The surface we are looking at is a patch of strands and connecting loops on a cyclic nucleotide-binding domain-containing protein from Bacteroidales. It offers small nonpolar side chains and exposed backbone, with charged residues around them. An 80-residue minibinder covers this patch with its first and second helices.

Here is the target: MAELNDFMTRIDMSLLNDYVAANGRSAVYAKGESIVQQGSLCRYVGVIKSGYFKYMALNSKGQEVVTGFSFEGEVVTDYVQGFLYGQPSLTSIVAGCDAEVQRVSVEDARRFIIERNPGFVAEVSSNLLQEAYCRYLNILVKTPAERFHELVSRYPGVIHNLPIQEIASYLGISRRQLHRIREAESAADTSECEDI

And here is the starting binder: QMALLRRVQQEAEEAYDILDQRWDSMSPAEQEAKRPDIVKKKRNLWIAKKEVRDAVNAGKPEEAEKAAANFEKVKKKALQ

This is the structural model for those sequences.
């Protein structure tokens, strides 16, 4: 299991996960297929059975920028706009590889949560806010090398498990800058430079 | 040529919706048997759409139109 989203382990997701397992339906996604397109309403809350998804938005130059990931075993949905407010997504949620998701409608998931665990929204929202705030500040106050070091510390397998272009985009740097950072550090115990 | 790319993107989403409806109508045993075929059809659609996007982004309108024609063939075959 990827550790990038380990801040979510403080939250007991079992009730939602069990609900989706019992009441959801399987959906298969090919690489590049979207659960939701930026600007559209997200219709589903899913639990990832295999593969991973990336969250992305277009910058002012029309380039895709990766803002986050969801991995096997994790929930994938537009939480902030769609689940909380019923509004169009600010990101696209796109399969990074072939994937399978067990999914329910956002409406059914919201109804279930309100009925069975009304404190859940406060718990998820506070953890996501703290994570998003830290990430926002790190982009403003840390160097690209520092952000890469922190990413690798949280997710030691990141270089092997994700395409390097997606890692670079997530760090807010070019692929070329990421290669330079990797090369500057490559004499350590790993002794290999890998370019995915 | 951005209008061409938007049309191809919308057509791909419509094709994915049709494939999802067929998937939903299958029993679990049929779903497992058909999984490789459904994923291949969706993958082929993604590849064909990407070729249109790449040609449009490269400013190559003749290649973009050729890629869009290929996308239509791939879509027809996937939905057959």
């Amino acid at each position: 299991m990827a550790e990038l989203n380990d801040f979510m382990t403080r939250i007991d997701m079992s009730l939602l996960n069990d609900y989706v397992a019992a009441n959801g339906r399987s959906a298969v996604y090919a690489k590049g297929e979207s659960i939701v397109q930026q600007g559209s309403l997200c219709r589903y809350v899913g639990v990832i059975k295999s593969g991973y998804f990336k969250y992305m938005a277009l910058n002012s130059k029309g380039q895709e920028v990766v803002t986050g990931f969801s991995f096997e075993g994790e929930v994938v949905t537009d939480y902030v706009q769609g689940f909380l407010y019923g509004q169009p997504s600010l990101t696209s949620i796109v399969a990074g590889c072939d994937a399978e998701v067990q999914r329910v409608s956002v409406e059914d998931a919201r109804r279930f949560i309100i009925e069975r665990n009304p404190g859940f929204v406060a718990e998820v929202s506070s953890n996501l806010l703290q994570e998003a705030y830290c990430r926002y500040l790190n982009i403003l106050v840390k160097t690209p090398a520092e952000r890469f070091h922190e990413l690798v510390s949280r997710y030691p397998g990141v270089i092997h498990n994700l395409p390097i272009q997606e890692i670079a985009s997530y760090l807010g740097i070019s692929r070329r800058q990421l290669h330079r950072i990797r090369e500057a550090e490559s004499a350590a115990d790993t002794s290999e430079c890998e370019d995915i | 040529q951005m209008a061409l790319l938007r049309r191809v993107q919308q057509e791909a989403e419509e094709a994915y919706d049709i494939l999802d409806q067929r998937w939903d109508s299958m029993s679990p045993a049929e779903q497992e048997a058909k999984r490789p075929d459904i994923v291949k059809k969706k993958r082929n659609l993604w590849i064909a759409k990407k070729e249109v996007r790449d040609a449009v982004n490269a400013g190559k309108p003749e290649e973009a139109e050729k890629a869009a024609a290929n996308f239509e063939k791939v879509k027809k075959k996937a939905l057959q």

Every structure and every effect on binding comes from a computational prediction, with nothing measured. Each trial makes substitutions in the binder and is compared with the best design so far, which we call the parent sequence.

## Trial 1: R35N

We begin on helix 2 with R35N, which ranks far worse than the starting design. The binder's arginine lies against target V28 and forms a salt bridge with target E100. The variant cannot be placed reliably, so we have to infer the reason: asparagine is neutral and probably too short to reach the glutamate.

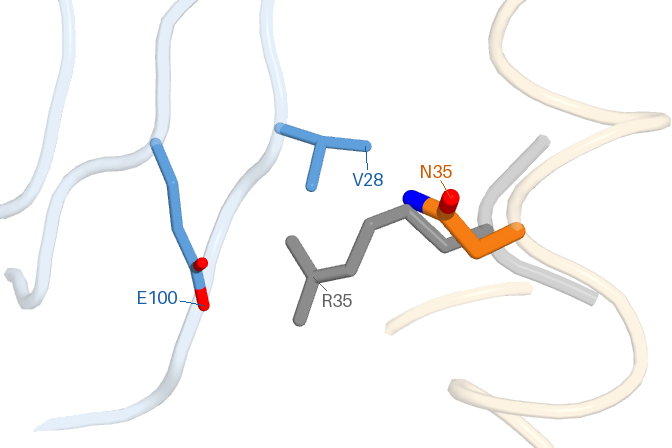
R35N laid onto the parent's pose, with the old side chain in gray, the new one in orange, and target V28 and E100 in blue. Each close-up shows one of several predicted models, with close polar atoms joined by dashes; the description keeps to bonds found in a majority of the models.

## Trial 2: R43W

Further along helix 2, R43W is predicted to impair binding severely. Binder R43 rests against target K31, so you might expect that removing a like charge would help. Yet no dependable pose emerges, perhaps because a rigid indole cannot fit where a flexible arginine does.

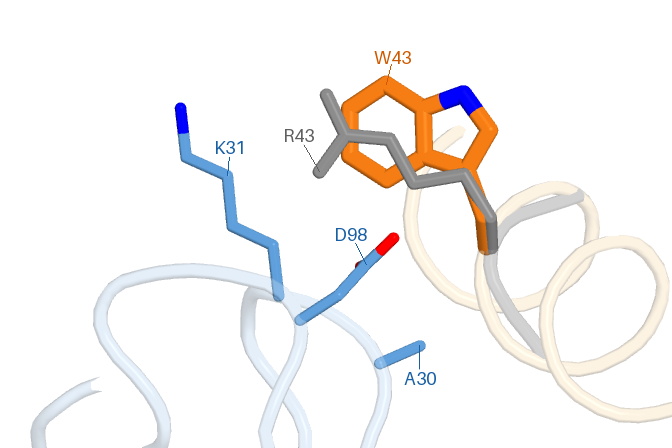
R43W overlaid on the parent's pose, beside target A30, K31 and D98.

## Trial 3: K42V + W46H

The helix 2 pair K42V + W46H ranks far worse. In the parent sequence, K42 hydrogen-bonds to the backbone of target V28 and forms a salt bridge with target E33, while W46 covers target K31 and G32. Valine cannot supply the lysine's polar bonds, and histidine offers less surface than tryptophan. The variant's placement is uncertain, and we cannot divide the blame.

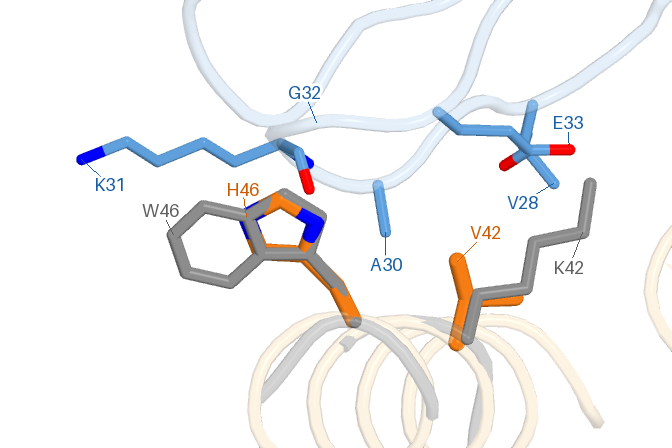
K42V + W46H on the parent's pose, with target V28, A30, K31, G32 and E33.

## Trial 4: K42H

Changing only the lysine, with K42H, also ranks far worse. There is no trustworthy pose to inspect, but histidine is shorter and mostly uncharged, so it is unlikely to link the target's V28 backbone and E33 as lysine does.

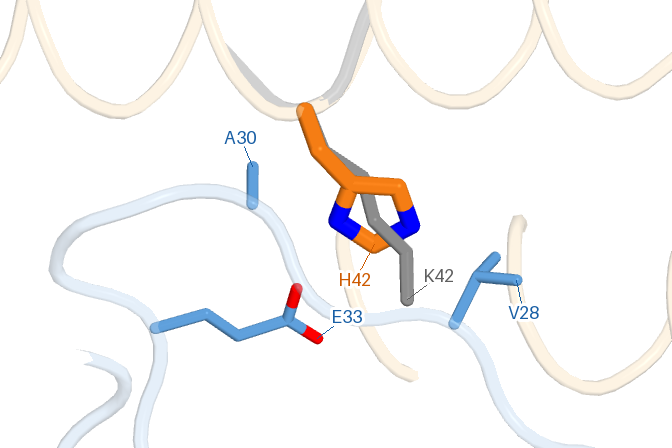
K42H superimposed on the parent's pose, near target V28, A30 and E33.

## Trial 5: K42N

K42N is predicted to impair binding greatly. Asparagine can donate hydrogen bonds, yet the binder again finds no clear placement. Taken together, the variants at this position suggest that the site needs lysine's combination of reach and positive charge.

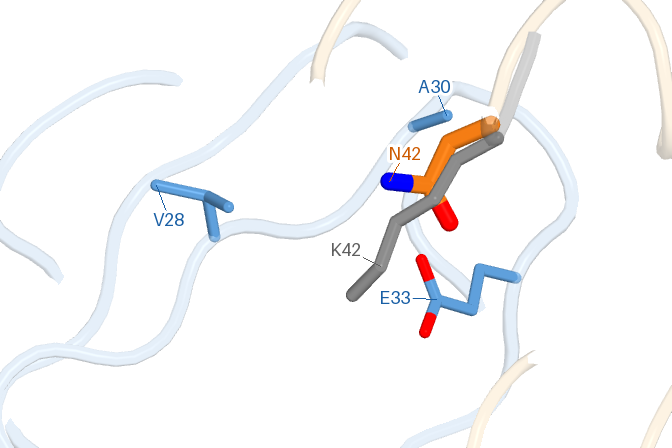
K42N laid onto the parent's pose, with target V28, A30 and E33.

## Trial 6: R53V

With R53V, toward the far end of helix 2, the ranking stays about the same, and we keep the parent sequence. The arginine's salt bridge to target E64 disappears, and valine makes no lasting contact in its place. This bridge seems dispensable, as ion pairs exposed to water often are.

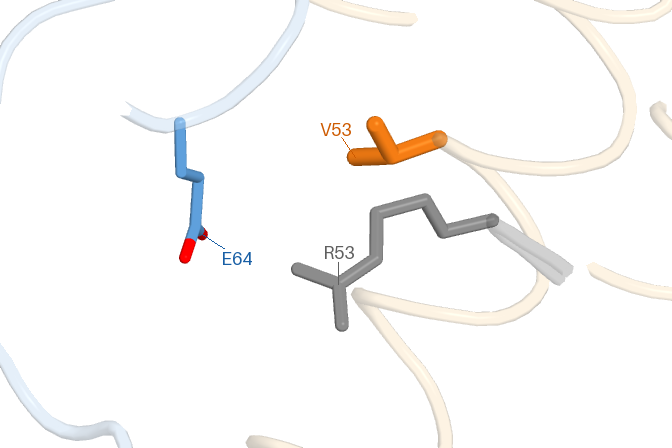
R53V beside target E64.

## Trial 7: V39L

V39L, on helix 2, ranks far better and becomes the parent sequence. Valine touches target V28 and D98; leucine keeps both and extends to Y29 and A30. The longer nonpolar side chain probably fills the space over this patch more completely. Helix 1 adjusts too: binder W23 trades packing against target S26 for a hydrogen bond to it, and binder D24 settles against target R25.

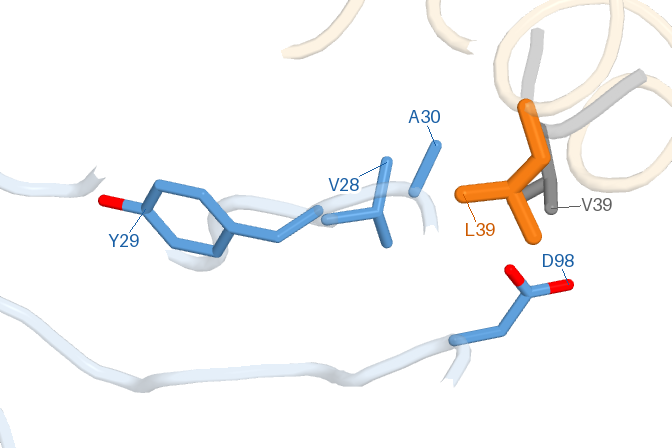
V39L among target V28, Y29, A30 and D98.

## Trial 8: N57Y

Predicted binding is essentially unchanged by N57Y, so it is not carried forward. Neither asparagine nor tyrosine holds a steady contact from this spot late in helix 2. Binder D24 loses its packing against target R25, at no evident cost.

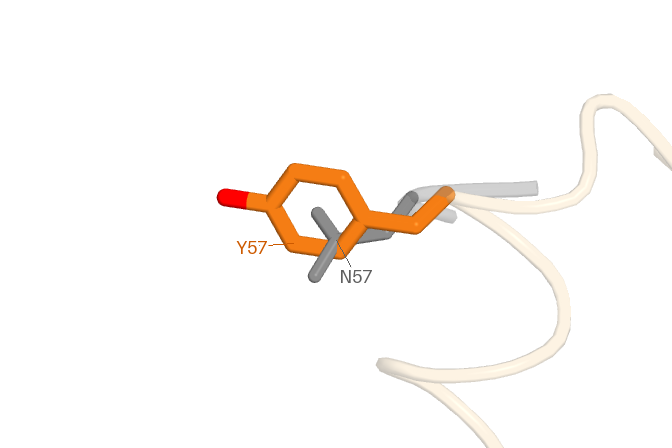
N57Y, with no target residue close enough to be drawn.

## Trial 9: D24I + R35L

Next comes D24I + R35L, a substitution on each helix, and it ranks far worse. In the parent sequence, D24 has a salt bridge and a backbone hydrogen bond with target R25, while R35 pairs with target E100. The variant yields no reliable pose. Nonpolar side chains cannot preserve either ion pair, which is a plausible cause, though we cannot tell which loss matters more.

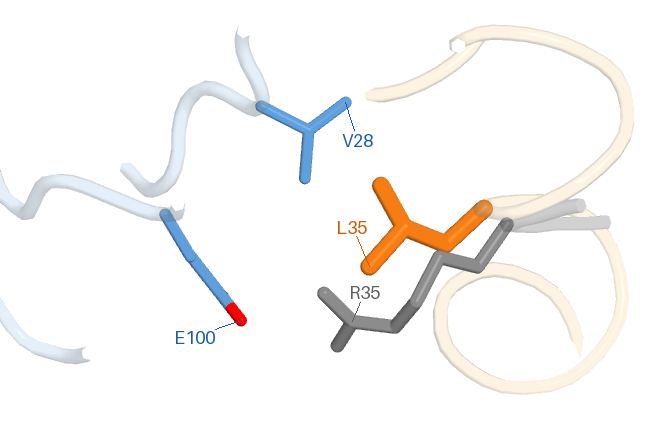
R35L overlaid on the parent's pose, with target V28 and E100.

## Trial 10: D24W

On its own, D24W on helix 1 is predicted to impair binding sharply. A small acid facing target R25 becomes a large, neutral ring system, and the binder's position is no longer well defined. Either the lost charge or the added bulk could be responsible.

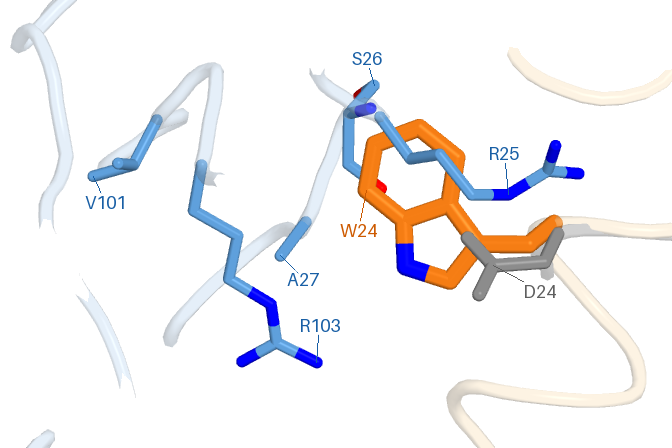
D24W on the parent's pose, near target R25, S26, A27, V101 and R103.

## Trial 11: D20N + W46R

The combination D20N + W46R ranks worse. On helix 1, D20 sits near the like charge of target E33 but forms a salt bridge with target R103; asparagine gives up that bridge and hydrogen-bonds to E33. On helix 2, W46 lies against target G32 and bonds to its backbone, whereas arginine bonds to the backbone of target K31.

Some packing is gained elsewhere, but binder L39 comes away from target V28 and Y29. That may explain the decline, though we cannot pin it on either substitution.

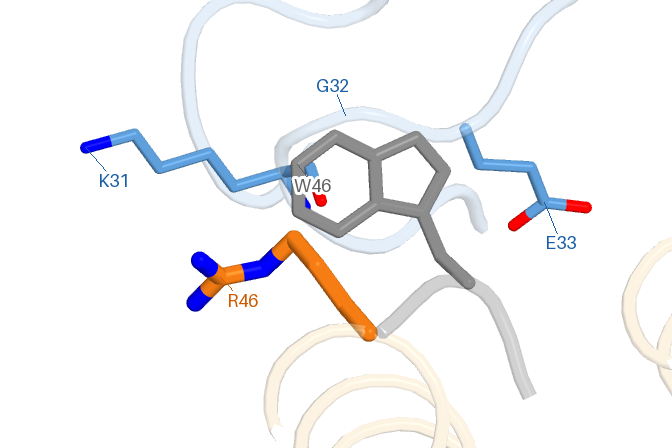
W46R beside target K31, G32 and E33.

## Trial 12: Q31S

Early in helix 2, Q31S ranks far worse. The glutamine only grazes target S26, yet the serine variant has no convincing placement. The contacts do not explain this result.

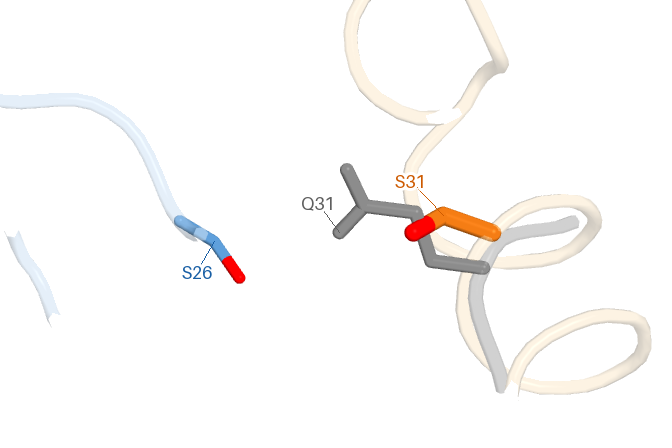
Q31S superimposed on the parent's pose, near target S26.

## Trial 13: W46Q + N57Y

Together, W46Q + N57Y are predicted to improve binding, and both enter the parent sequence. Glutamine keeps the tryptophan's packing and backbone hydrogen bond at target G32 and also touches target E33. The tyrosine now lies against target L58, K61 and G62. Meanwhile, binder I38 meets target V28, and binder L39 loses target Y29.

Remember that N57Y alone makes little difference. Perhaps removing the bulky tryptophan lets helix 2 settle so that the tyrosine can reach the target, but we have no trial of W46Q alone to apportion the gain.

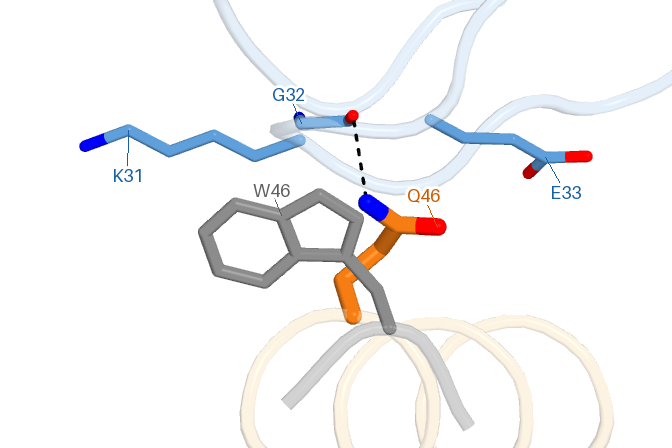
W46Q with target K31, G32 and E33.

## Trial 14: Q46A

At the same position, Q46A ranks better and is carried forward. Alanine gives up the hydrogen bond and the contact with target E33, and simply rests on target G32. Binder K49 gains a hydrogen bond to target Q37, while binder I38 leaves target V28. Since glycine has no side chain, a methyl group opposite it may allow a close approach that is worth more than the lost bond.

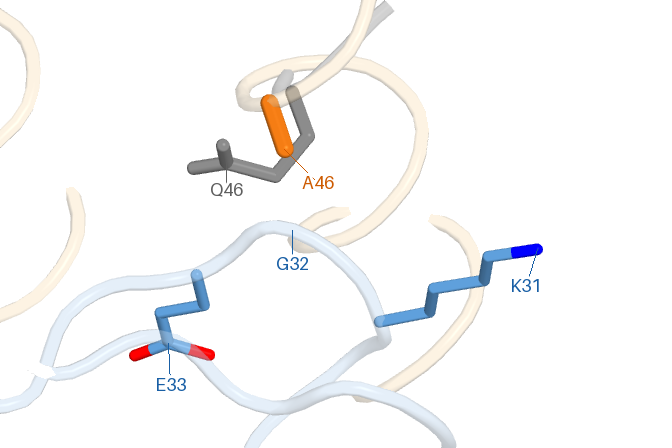
Q46A facing target K31, G32 and E33.

## Trial 15: R43K

R43K leaves the ranking about where it is, and the parent sequence stands. The binder's arginine leans on target K31, while lysine just brushes target A30 and K31. Set beside the tryptophan variant, this suggests that a flexible, polar side chain matters more here than that particular contact.

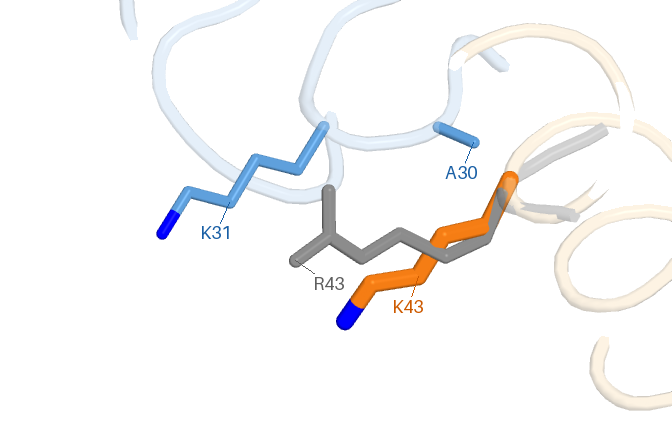
R43K near target A30 and K31.

## Trial 16: E13L + A46I

E13L + A46I is predicted to impair binding. On helix 1, leucine reaches target Q37, where the glutamate has no stable contact in the current parent sequence. Isoleucine spreads beyond target G32 to A30 and E33, but binder K49 loses its hydrogen bond to target Q37. A branched side chain may hold helix 2 away from the loop, although the leucine could also be at fault. Notice that added packing need not mean a better fit.

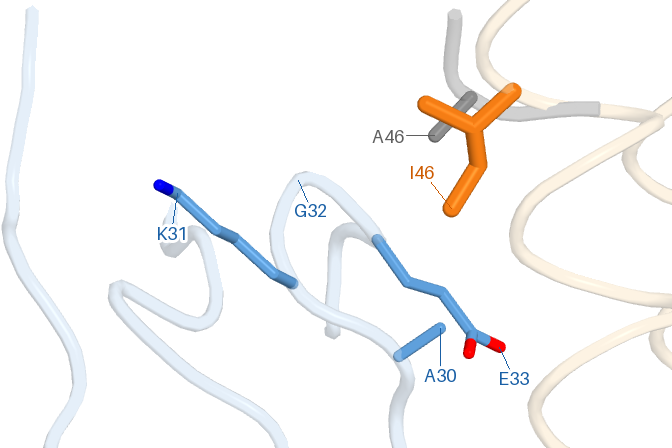
A46I with target A30, K31, G32 and E33.

## Trial 17: D24N

D24N ranks about level with the parent sequence and is not adopted. Asparagine still lies against target R25, though without the salt bridge, and binder I38 regains target V28. The charge therefore appears optional, which points to bulk as the likelier problem with tryptophan here.

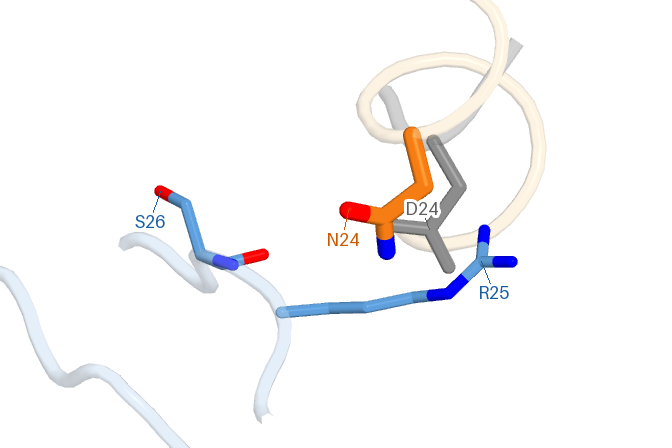
D24N beside target R25 and S26.

## Trial 18: Q9F + Y16L

On helix 1, Q9F + Y16L has no appreciable effect on predicted binding, so the parent sequence stays. Phenylalanine keeps the glutamine's contact with target Q37 and adds a hydrogen bond through backbone, while leucine takes the tyrosine's place against target E33. These positions seem tolerant, at least of this pair.

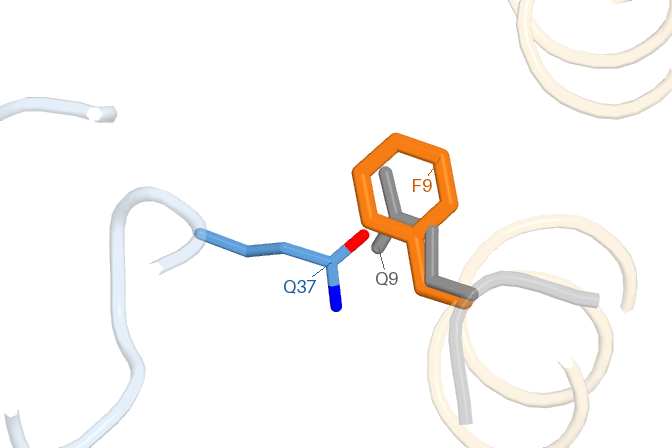
Q9F next to target Q37.

## The resulting design

The best design overall comes from trial 14. It carries V39L + W46A + N57Y, ranks far better than the start, and has a confidently predicted interface.

Here is its sequence: QMALLRRVQQEAEEAYDILDQRWDSMSPAEQEAKRPDILKKKRNLAIAKKEVRDAVYAGKPEEAEKAAANFEKVKKKALQ

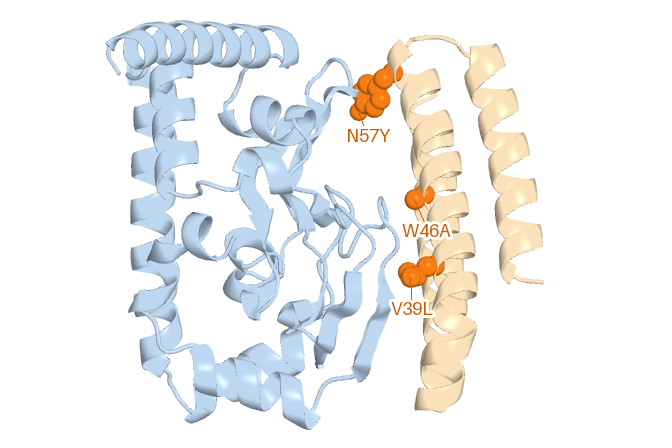
The whole final complex, with the target in pale blue, the binder in pale orange, and the side chains of V39L, W46A and N57Y as orange spheres.

So what does this target want from a binder? The predictions put most of the weight on helix 2. They favor leucine at binder position 39, covering target V28, Y29 and A30, and long, positive side chains on either side: R35 for target E100, and K42 for the target's E33 and V28 backbone. Opposite target G32, they favor a small residue at position 46, with alanine the best of those tried. In that setting, binder Y57 extends the interface to target L58, K61 and G62, though its own contribution is uncertain.

Around this core, the predictions accept aspartate or asparagine at binder position 24 and arginine or lysine at 43, and they favor keeping Q31 for reasons the contacts leave open. What they advise against is shortening and neutralizing R35 or K42, placing tryptophan at 24 or 43, and crowding the target's glycine with a bulky side chain at 46.